# Shaping a minibinder against a MarR-type HTH protein

The target is an HTH marR-type domain-containing protein: MSTIVGGFATLHGALRAAERSWLRHLDAALCARQLSADQWAMLSKLSDQVGVTMSELAARAQLPPSSATRHADALAERGLIFRIAAEDDRRRILIGLTKRGTELVESVRCEESRAEEELRKRIGARSHAELLRLLEMVTDVPVAD

The starting binder has 86 residues: PSPEELKEEDLRRFRRGFRQAPPEDYEHVVVVQAFYFLRRAPLELFLEFLRDAERFALEETAGNPEMAERLRKLFRRIAEEARREA

Folding the sequences together gives this model.
């Protein structure tokens, strides 16, 4: 499962190996902070978009409603999110990050940034920028008819 | 619902959420509620909401001048961002 030193046969294989290595860094950061992948999906979406309803959050995190509710309860108990409900309408619950939740998300992002900086040091800033540019170009390759 | 009814519903939600939040989360409540209403209301109605929400928040924090000033700056920034997107 490890990256093969000096010999990727295809772009797909290289991308899979790189992604796998990167995900190990994320998993370690989440474990250290007692977060599941589903909880991280919810927190990261709340960081990306402000003013979402519980229904929108579940959909965007790609979670069944019951699972999203259970995770929201756990995150609220940890003081990481807050919920705002309409007076007589429980169907419109707004979800947001608390200060603690924001700091926790930022700490995970900081670990990702640290990993990014270590990569930049390893391959050089110029190569790092060129790699990102080339990956963007590859992402835009047209799909065959 | 009429524009005034829509605004009053969101103001009630804001006031309840604000009073229930610990002070360290006041700014987050303001941001979440403001952007939720902004997505659903024309700019002029949104700016009316902001003025009423700010008045309430400043009254609730009258005993904490530092927090009141932070909130005043936050409301101004939100209004500026909303006008830029209009």
């Amino acid at each position: 499962m490890s990256t093969i030193v000096g010999g990727f046969a295809t772009l797909h294989g290289a991308l899979r190996a790189a992604e796998r290595s990167w995900l190990r860094h994320l998993d370690a950061a989440l474990c250290a902070r007692q977060l599941s992948a589903d909880q991280w999906a919810m927190l990261s979406k709340l960081s990306d978009q402000v003013g979402v309803t519980m229904s929108e959050l579940a959909a965007r995190a790609q979670l069944p409603p019951s699972s999203a509710t259970r995770h929201a309860d756990a995150l609220a108990e940890r003081g990481l999110i807050f919920r705002i409900a309409a007076e007589d309408d429980r169907r419109r619950i707004l979800i947001g990050l608390t200060k603690r939740g924001t700091e926790l998300v930022e700490s995970v992002r900081c670990e990702e940034s640290r990993a990014e900086e270590e990569l930049r040091k390893r391959i050089g800033a110029r190569s790092h920028a060129e790699l990102l540019r080339l990956l963007e170009m590859v992402t835009d390759v047209p799909v065959a008819d | 619902p009429s524009p005034e009814e829509l605004k009053e519903e969101d103001l009630r939600r804001f006031r309840r959420g604000f009073r229930q939040a610990p002070p360290e989360d006041y700014e987050h409540v303001v941001v979440v509620q403001a952007f939720y209403f902004l997505r659903r209301a024309p700019l002029e109605l949104f700016l009316e909401f902001l003025r009423d929400a700010e008045r309430f928040a400043l009254e609730e924090t009258a005993g904490n001048p530092e927090m009141a000033e932070r909130l005043r700056k936050l409301f101004r920034r939100i209004a500026e961002e909303a006008r830029r997107e209009a």

The site centres on a hydrophobic patch of target Val50, Phe82, Ile84 and Leu94, bordered by charged residues. Binder helix 2 lies across it, while helix 1 meets the strand and loop from target Ile84 to Glu87. All structures and binding outcomes here are computed, not measured.

Each step edits the best design so far, and only improvements are kept. Residues belong to the binder unless assigned to the target.

## The central patch and its rim

Step 1 makes p.Glu24Gln and p.Val32Leu, which in this model appear to leave the binder much worse at binding. On helix 2, Val32 nestles among target Val50, Phe82 and Leu94, while Glu24 grazes target Lys99. The variant has no reliable placement, perhaps because leucine fits the patch poorly.

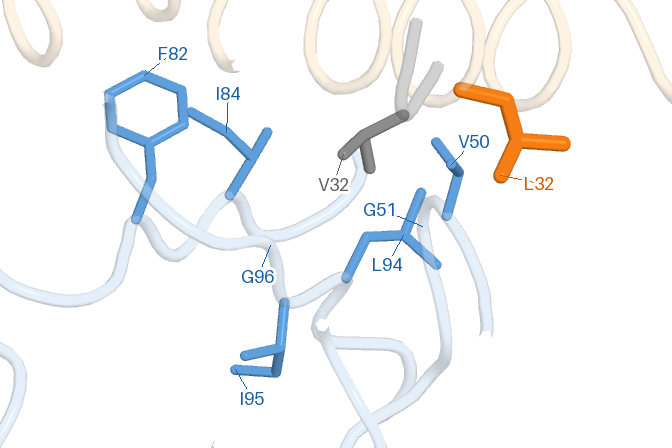
Binder p.Val32Leu, old side chain gray and new orange, with target residues including Val50, Phe82 and Leu94 in blue. These views use one predicted model apiece and draw its polar contacts as dashes; the discussion ignores those that don't recur across predictions.

Step 2 examines p.Val31Ile with p.Arg39Tyr, and the result is a large predicted loss of binding. Val31 rests against target Val50, while Arg39 hydrogen-bonds to the target's Gly51 backbone and pairs with its Glu56. Tyrosine cannot form that salt bridge, which may explain why no convincing complex emerges.

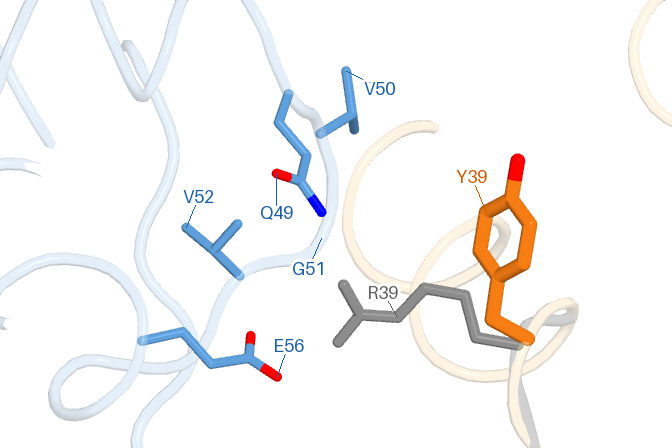
p.Arg39Tyr, overlaid on the earlier pose, near target Gly51 and Glu56.

In step 3, the modelled interface after p.Arg12Leu and p.Glu24Ala is plausibly far less stable. Arg12, on helix 1, has no steady partner here, and Glu24 only brushes target Lys99. These sparse contacts do not explain why the pose becomes uncertain.

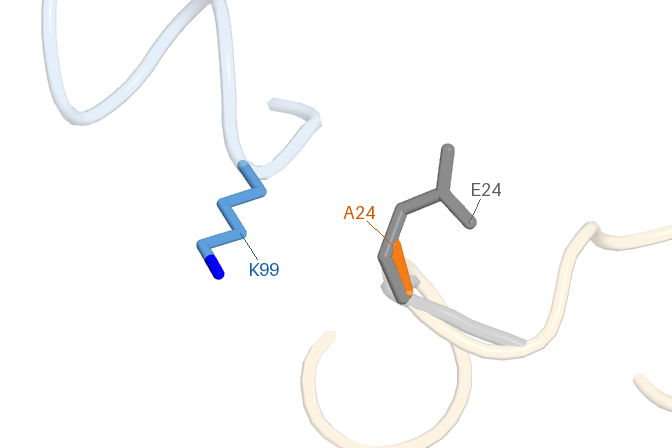
p.Glu24Ala, overlaid on the earlier pose, near target Lys99.

Step 4, p.Arg16Thr with p.Glu24Leu, appears to make the modelled binder much weaker. Arg16 hydrogen-bonds to the target's Ala85 backbone and leans on its Glu87. Threonine probably cannot reach as far, and leucine removes a negative charge near target Lys99. Either could account for the unresolved pose.

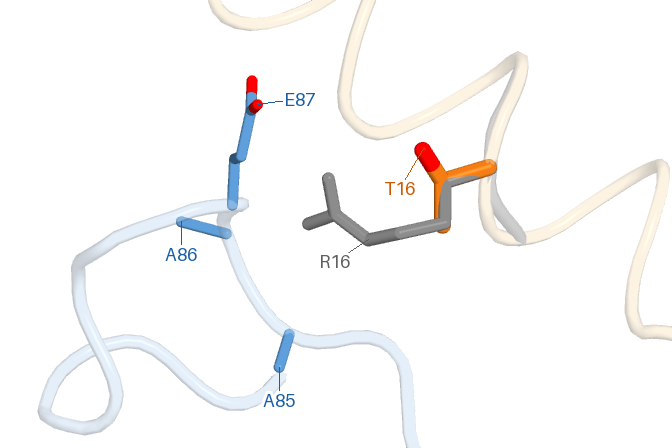
p.Arg16Thr, overlaid on the earlier pose, near target Ala85 and Glu87.

Step 5 tests p.Glu9Ala with p.Leu45Glu, and predicted binding falls far below the best design so far. Neither original residue steadily contacts the target, yet the variant cannot be placed reliably. A charge at position 45 might disturb the packing of helix 3.

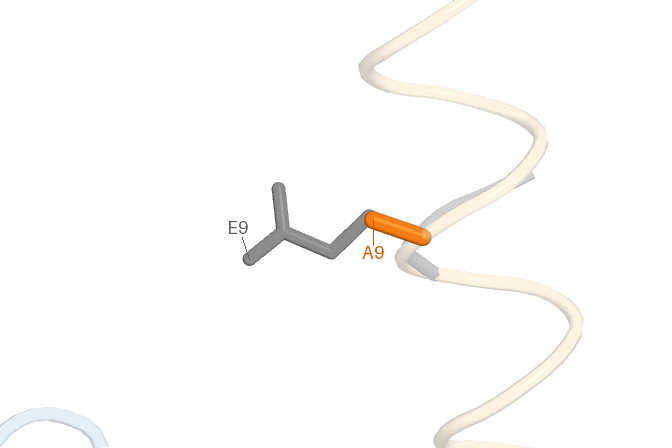
p.Glu9Ala, overlaid on the earlier pose, with no target residue close enough to draw.

After p.Arg16Gln and p.Val32Asp in step 6, the computed interface is plausibly much less stable. Arg16's backbone bond is put at risk, and aspartate brings a charge to the hydrophobic patch, where shedding water is costly. No dependable pose remains.

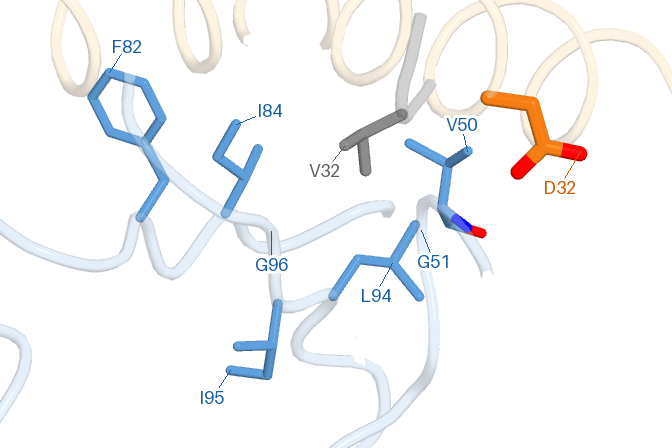
p.Val32Asp among target Val50, Phe82 and Leu94.

In step 7, p.Glu9Ala and p.Phe35Gly appear to improve binding in the model. Position 9 still has no steady contact. Phe35 lies against target Val50, whereas glycine only skims target Val50 and Gly51. Removing the ring may let helix 2 settle better, though neither edit is isolated. Both carry forward, and tolerance of Ala9 here casts suspicion on p.Leu45Glu in step 5.

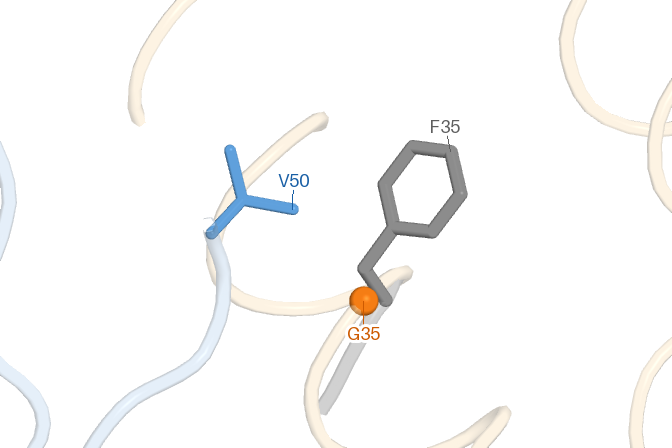
p.Phe35Gly beside target Val50.

## The flanking loops and strands

Step 8 examines p.Arg12Asp with p.Asp25Arg, giving a large predicted loss. In the best design so far, Arg12 now forms a salt bridge with target Asp88, while Asp25 touches the target's Thr98 and hydrogen-bonds to its Lys99 backbone. Reversing both charges probably creates repulsion at the first site and removes an acceptor at the second. The binder's position becomes uncertain.

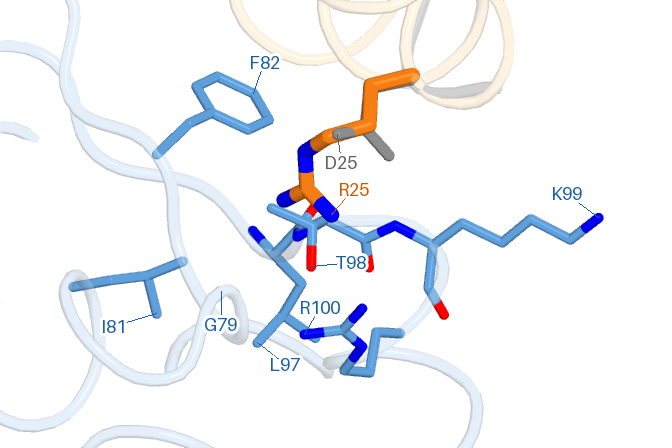
p.Asp25Arg, overlaid on the earlier pose, near target Thr98, Lys99 and Arg100.

With p.Arg13Trp and p.Val32Ile in step 9, the predicted interface is plausibly less stable. Arg13 lies along target Ile84, Ala86 and Leu94 and pairs with target Asp89. Tryptophan covers more surface and bonds to the target's Ile84 backbone, but forfeits the salt bridge. Ile32 keeps target Phe82 and Leu94 as neighbours and also reaches target Val50 and Gly96. More contact need not mean a better fit.

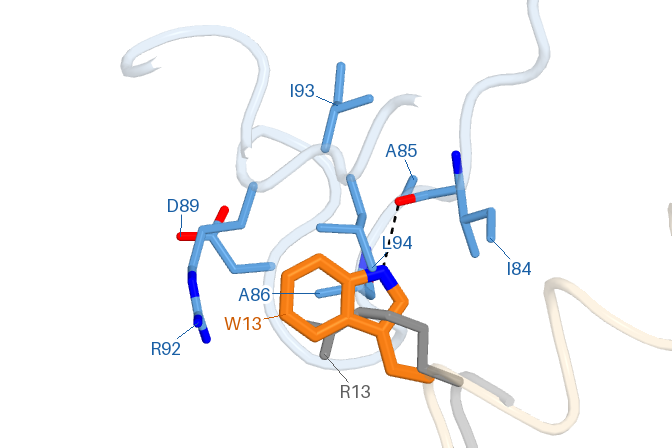
p.Arg13Trp near target Ile84, Asp89 and Arg92.

Step 10, p.Glu24Lys with p.Arg39Gln, appears to leave modelled binding far worse. Lysine replaces the glutamate resting against target Lys99, inviting repulsion. Glutamine would ease Arg39's like-charge encounter with target Ar60, but cannot salt-bridge to target Glu56. No trustworthy pose is found.

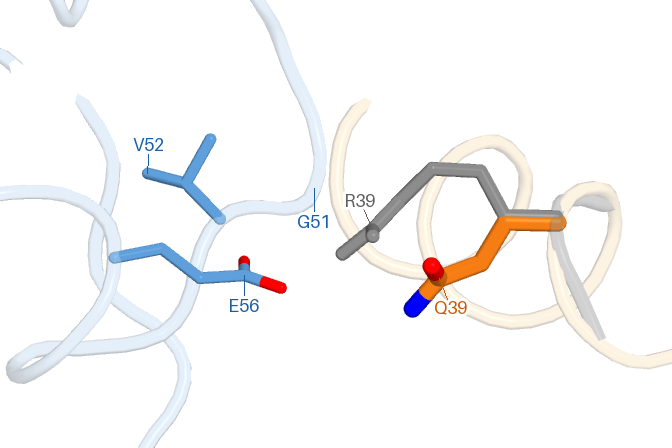
p.Arg39Gln, overlaid on the earlier pose, near target Gly51 and Glu56.

Step 11 tests p.Glu24Lys with p.Tyr36Arg, and the computed result is a steep loss of binding. Tyr36 covers target Gly51, Thr53 and Leu94, a surface that may suit a ring better than a charge. The variant has no clear binding mode, and Lys24 could equally be responsible.

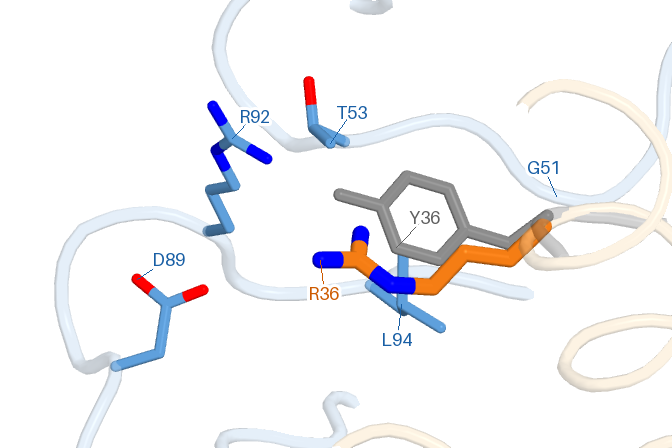
p.Tyr36Arg, overlaid on the earlier pose, near target Thr53, Arg92 and Leu94.

In step 12, the modelled interface after p.His28Asn and p.Pro42Ser is plausibly more stable. His28 touches target Phe82, Thr98 and Lys99 and hydrogen-bonds to target Thr102. The smaller asparagine stays against the target's Phe82 and bonds to its Leu97 backbone, possibly a neater polar fit. Loop position 42 has no steady contact either way, but could act indirectly. Both edits are kept.

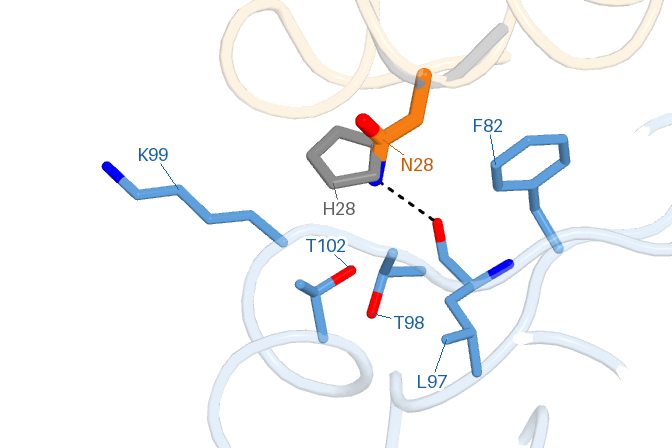
p.His28Asn near target Phe82, Leu97 and Thr102.

Step 13 makes p.Arg13Gln and p.Val31Lys, which appear to strengthen binding in this model. Gln13 retains arginine's contacts with target Ile84 and Leu94 and adds target Ala85 and Ala86. It also hydrogen-bonds to the target's Ile84 backbone and to both backbone and side chain of its Arg92. That arginine gains a bond to the binder's Ala9 backbone, a salt bridge with Asp10 and contact with Tyr36. Lys31 merely grazes target Val50, where valine sits more closely. The polar network is the likelier benefit, though unproven, and both edits carry forward.

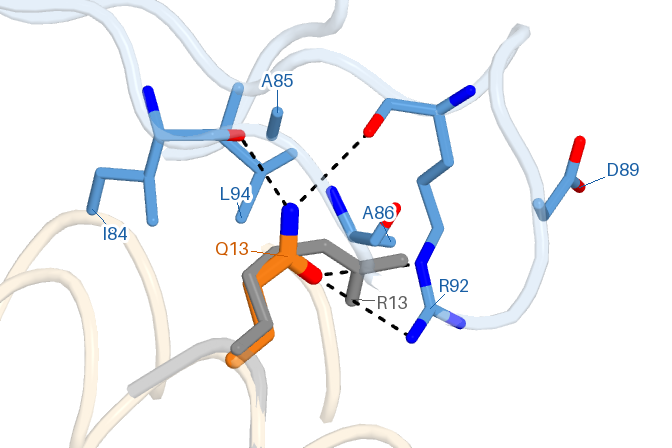
p.Arg13Gln near target Ile84, Ala86 and Arg92.

## Around target Arg92 and the periphery

Step 14 examines p.Glu24Thr with p.Tyr36Leu, and the result is a predicted loss of binding. Threonine scarcely reaches target Lys99, Glu24's partner. Leucine preserves tyrosine's contacts with target Gly51 and Leu94 but loses target Thr53 and Arg92. A new contact between Gln33 and target Leu94 apparently does not compensate.

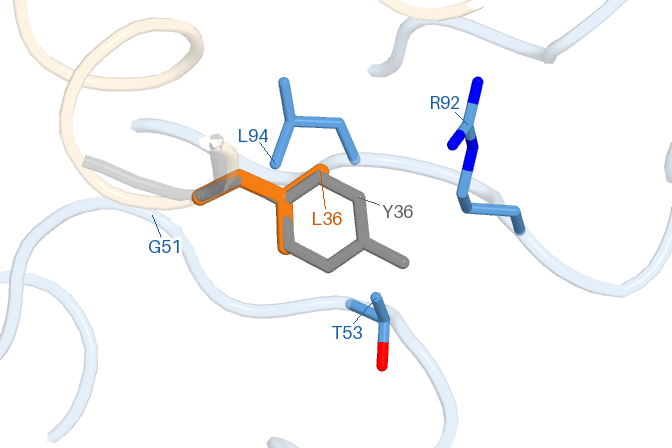
p.Tyr36Leu near target Gly51, Thr53, Arg92 and Leu94.

After p.Gln13Phe and p.Arg39His in step 15, the computed interface is plausibly far less stable. Phenylalanine retains glutamine's packing without its hydrogen bonds, and histidine loses hold of target Gly51 and Glu56. Target Arg92 gains a hydrogen bond to Tyr36 but loses its bond to Ala9. Weakened polar anchoring on both helices is a likely cause.

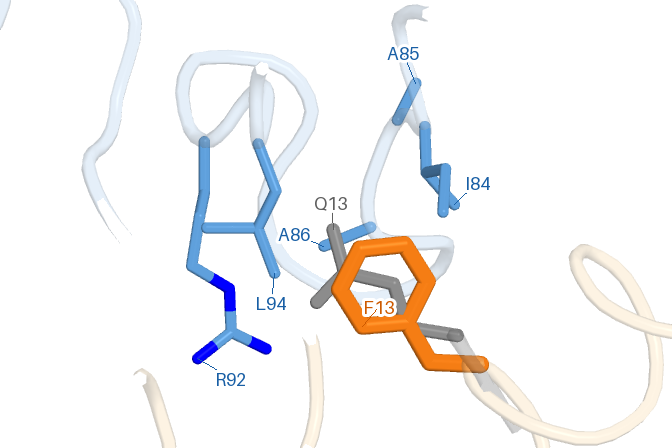
p.Gln13Phe near target Ile84, Arg92 and Leu94.

Step 16, p.Gln20Glu with p.Glu27Pro, appears to leave modelled binding no better or worse. Neither position steadily touches the target before or after, although Arg16 loses its bond to the target's Ala85 backbone. The edits are not kept.

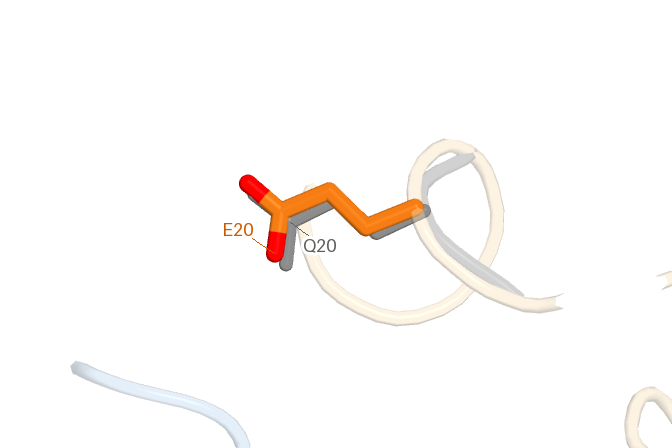
p.Gln20Glu, with no target residue close enough to draw.

## The whole interface

The best design overall comes from step 13 and is predicted to bind far better than the start. It carries p.Glu9Ala, p.Arg13Gln, p.His28Asn, p.Val31Lys, p.Phe35Gly and p.Pro42Ser: PSPEELKEADLRQFRRGFRQAPPEDYENVVKVQAGYFLRRASLELFLEFLRDAERFALEETAGNPEMAERLRKLFRRIAEEARREA

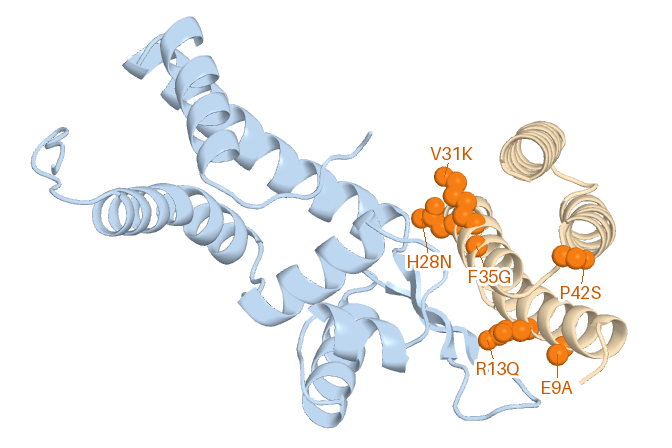
The final complex, target pale blue and binder pale orange, with side chains changed from the start as orange spheres.

Because edits come in pairs, preferences at single positions are inferences. The predictions favor a compact hydrophobic centre, with Val29 and Val32 against target Phe82 and an aromatic Tyr36 spanning target Thr53, Arg92 and Leu94. Position 35 needs no bulk.

Around that centre, they favor amides that bond to target backbone, Gln13 and Asn28, supported by Asp25. They also favor complementary charges: Asp10, Arg12, Glu24 and Arg39 face target Arg92, Asp88, Lys99 and Glu56, respectively. They argue against aromatics at 13, a larger or charged residue at 32, charge reversals at 12, 24 or 25, and replacing Tyr36 or Arg39.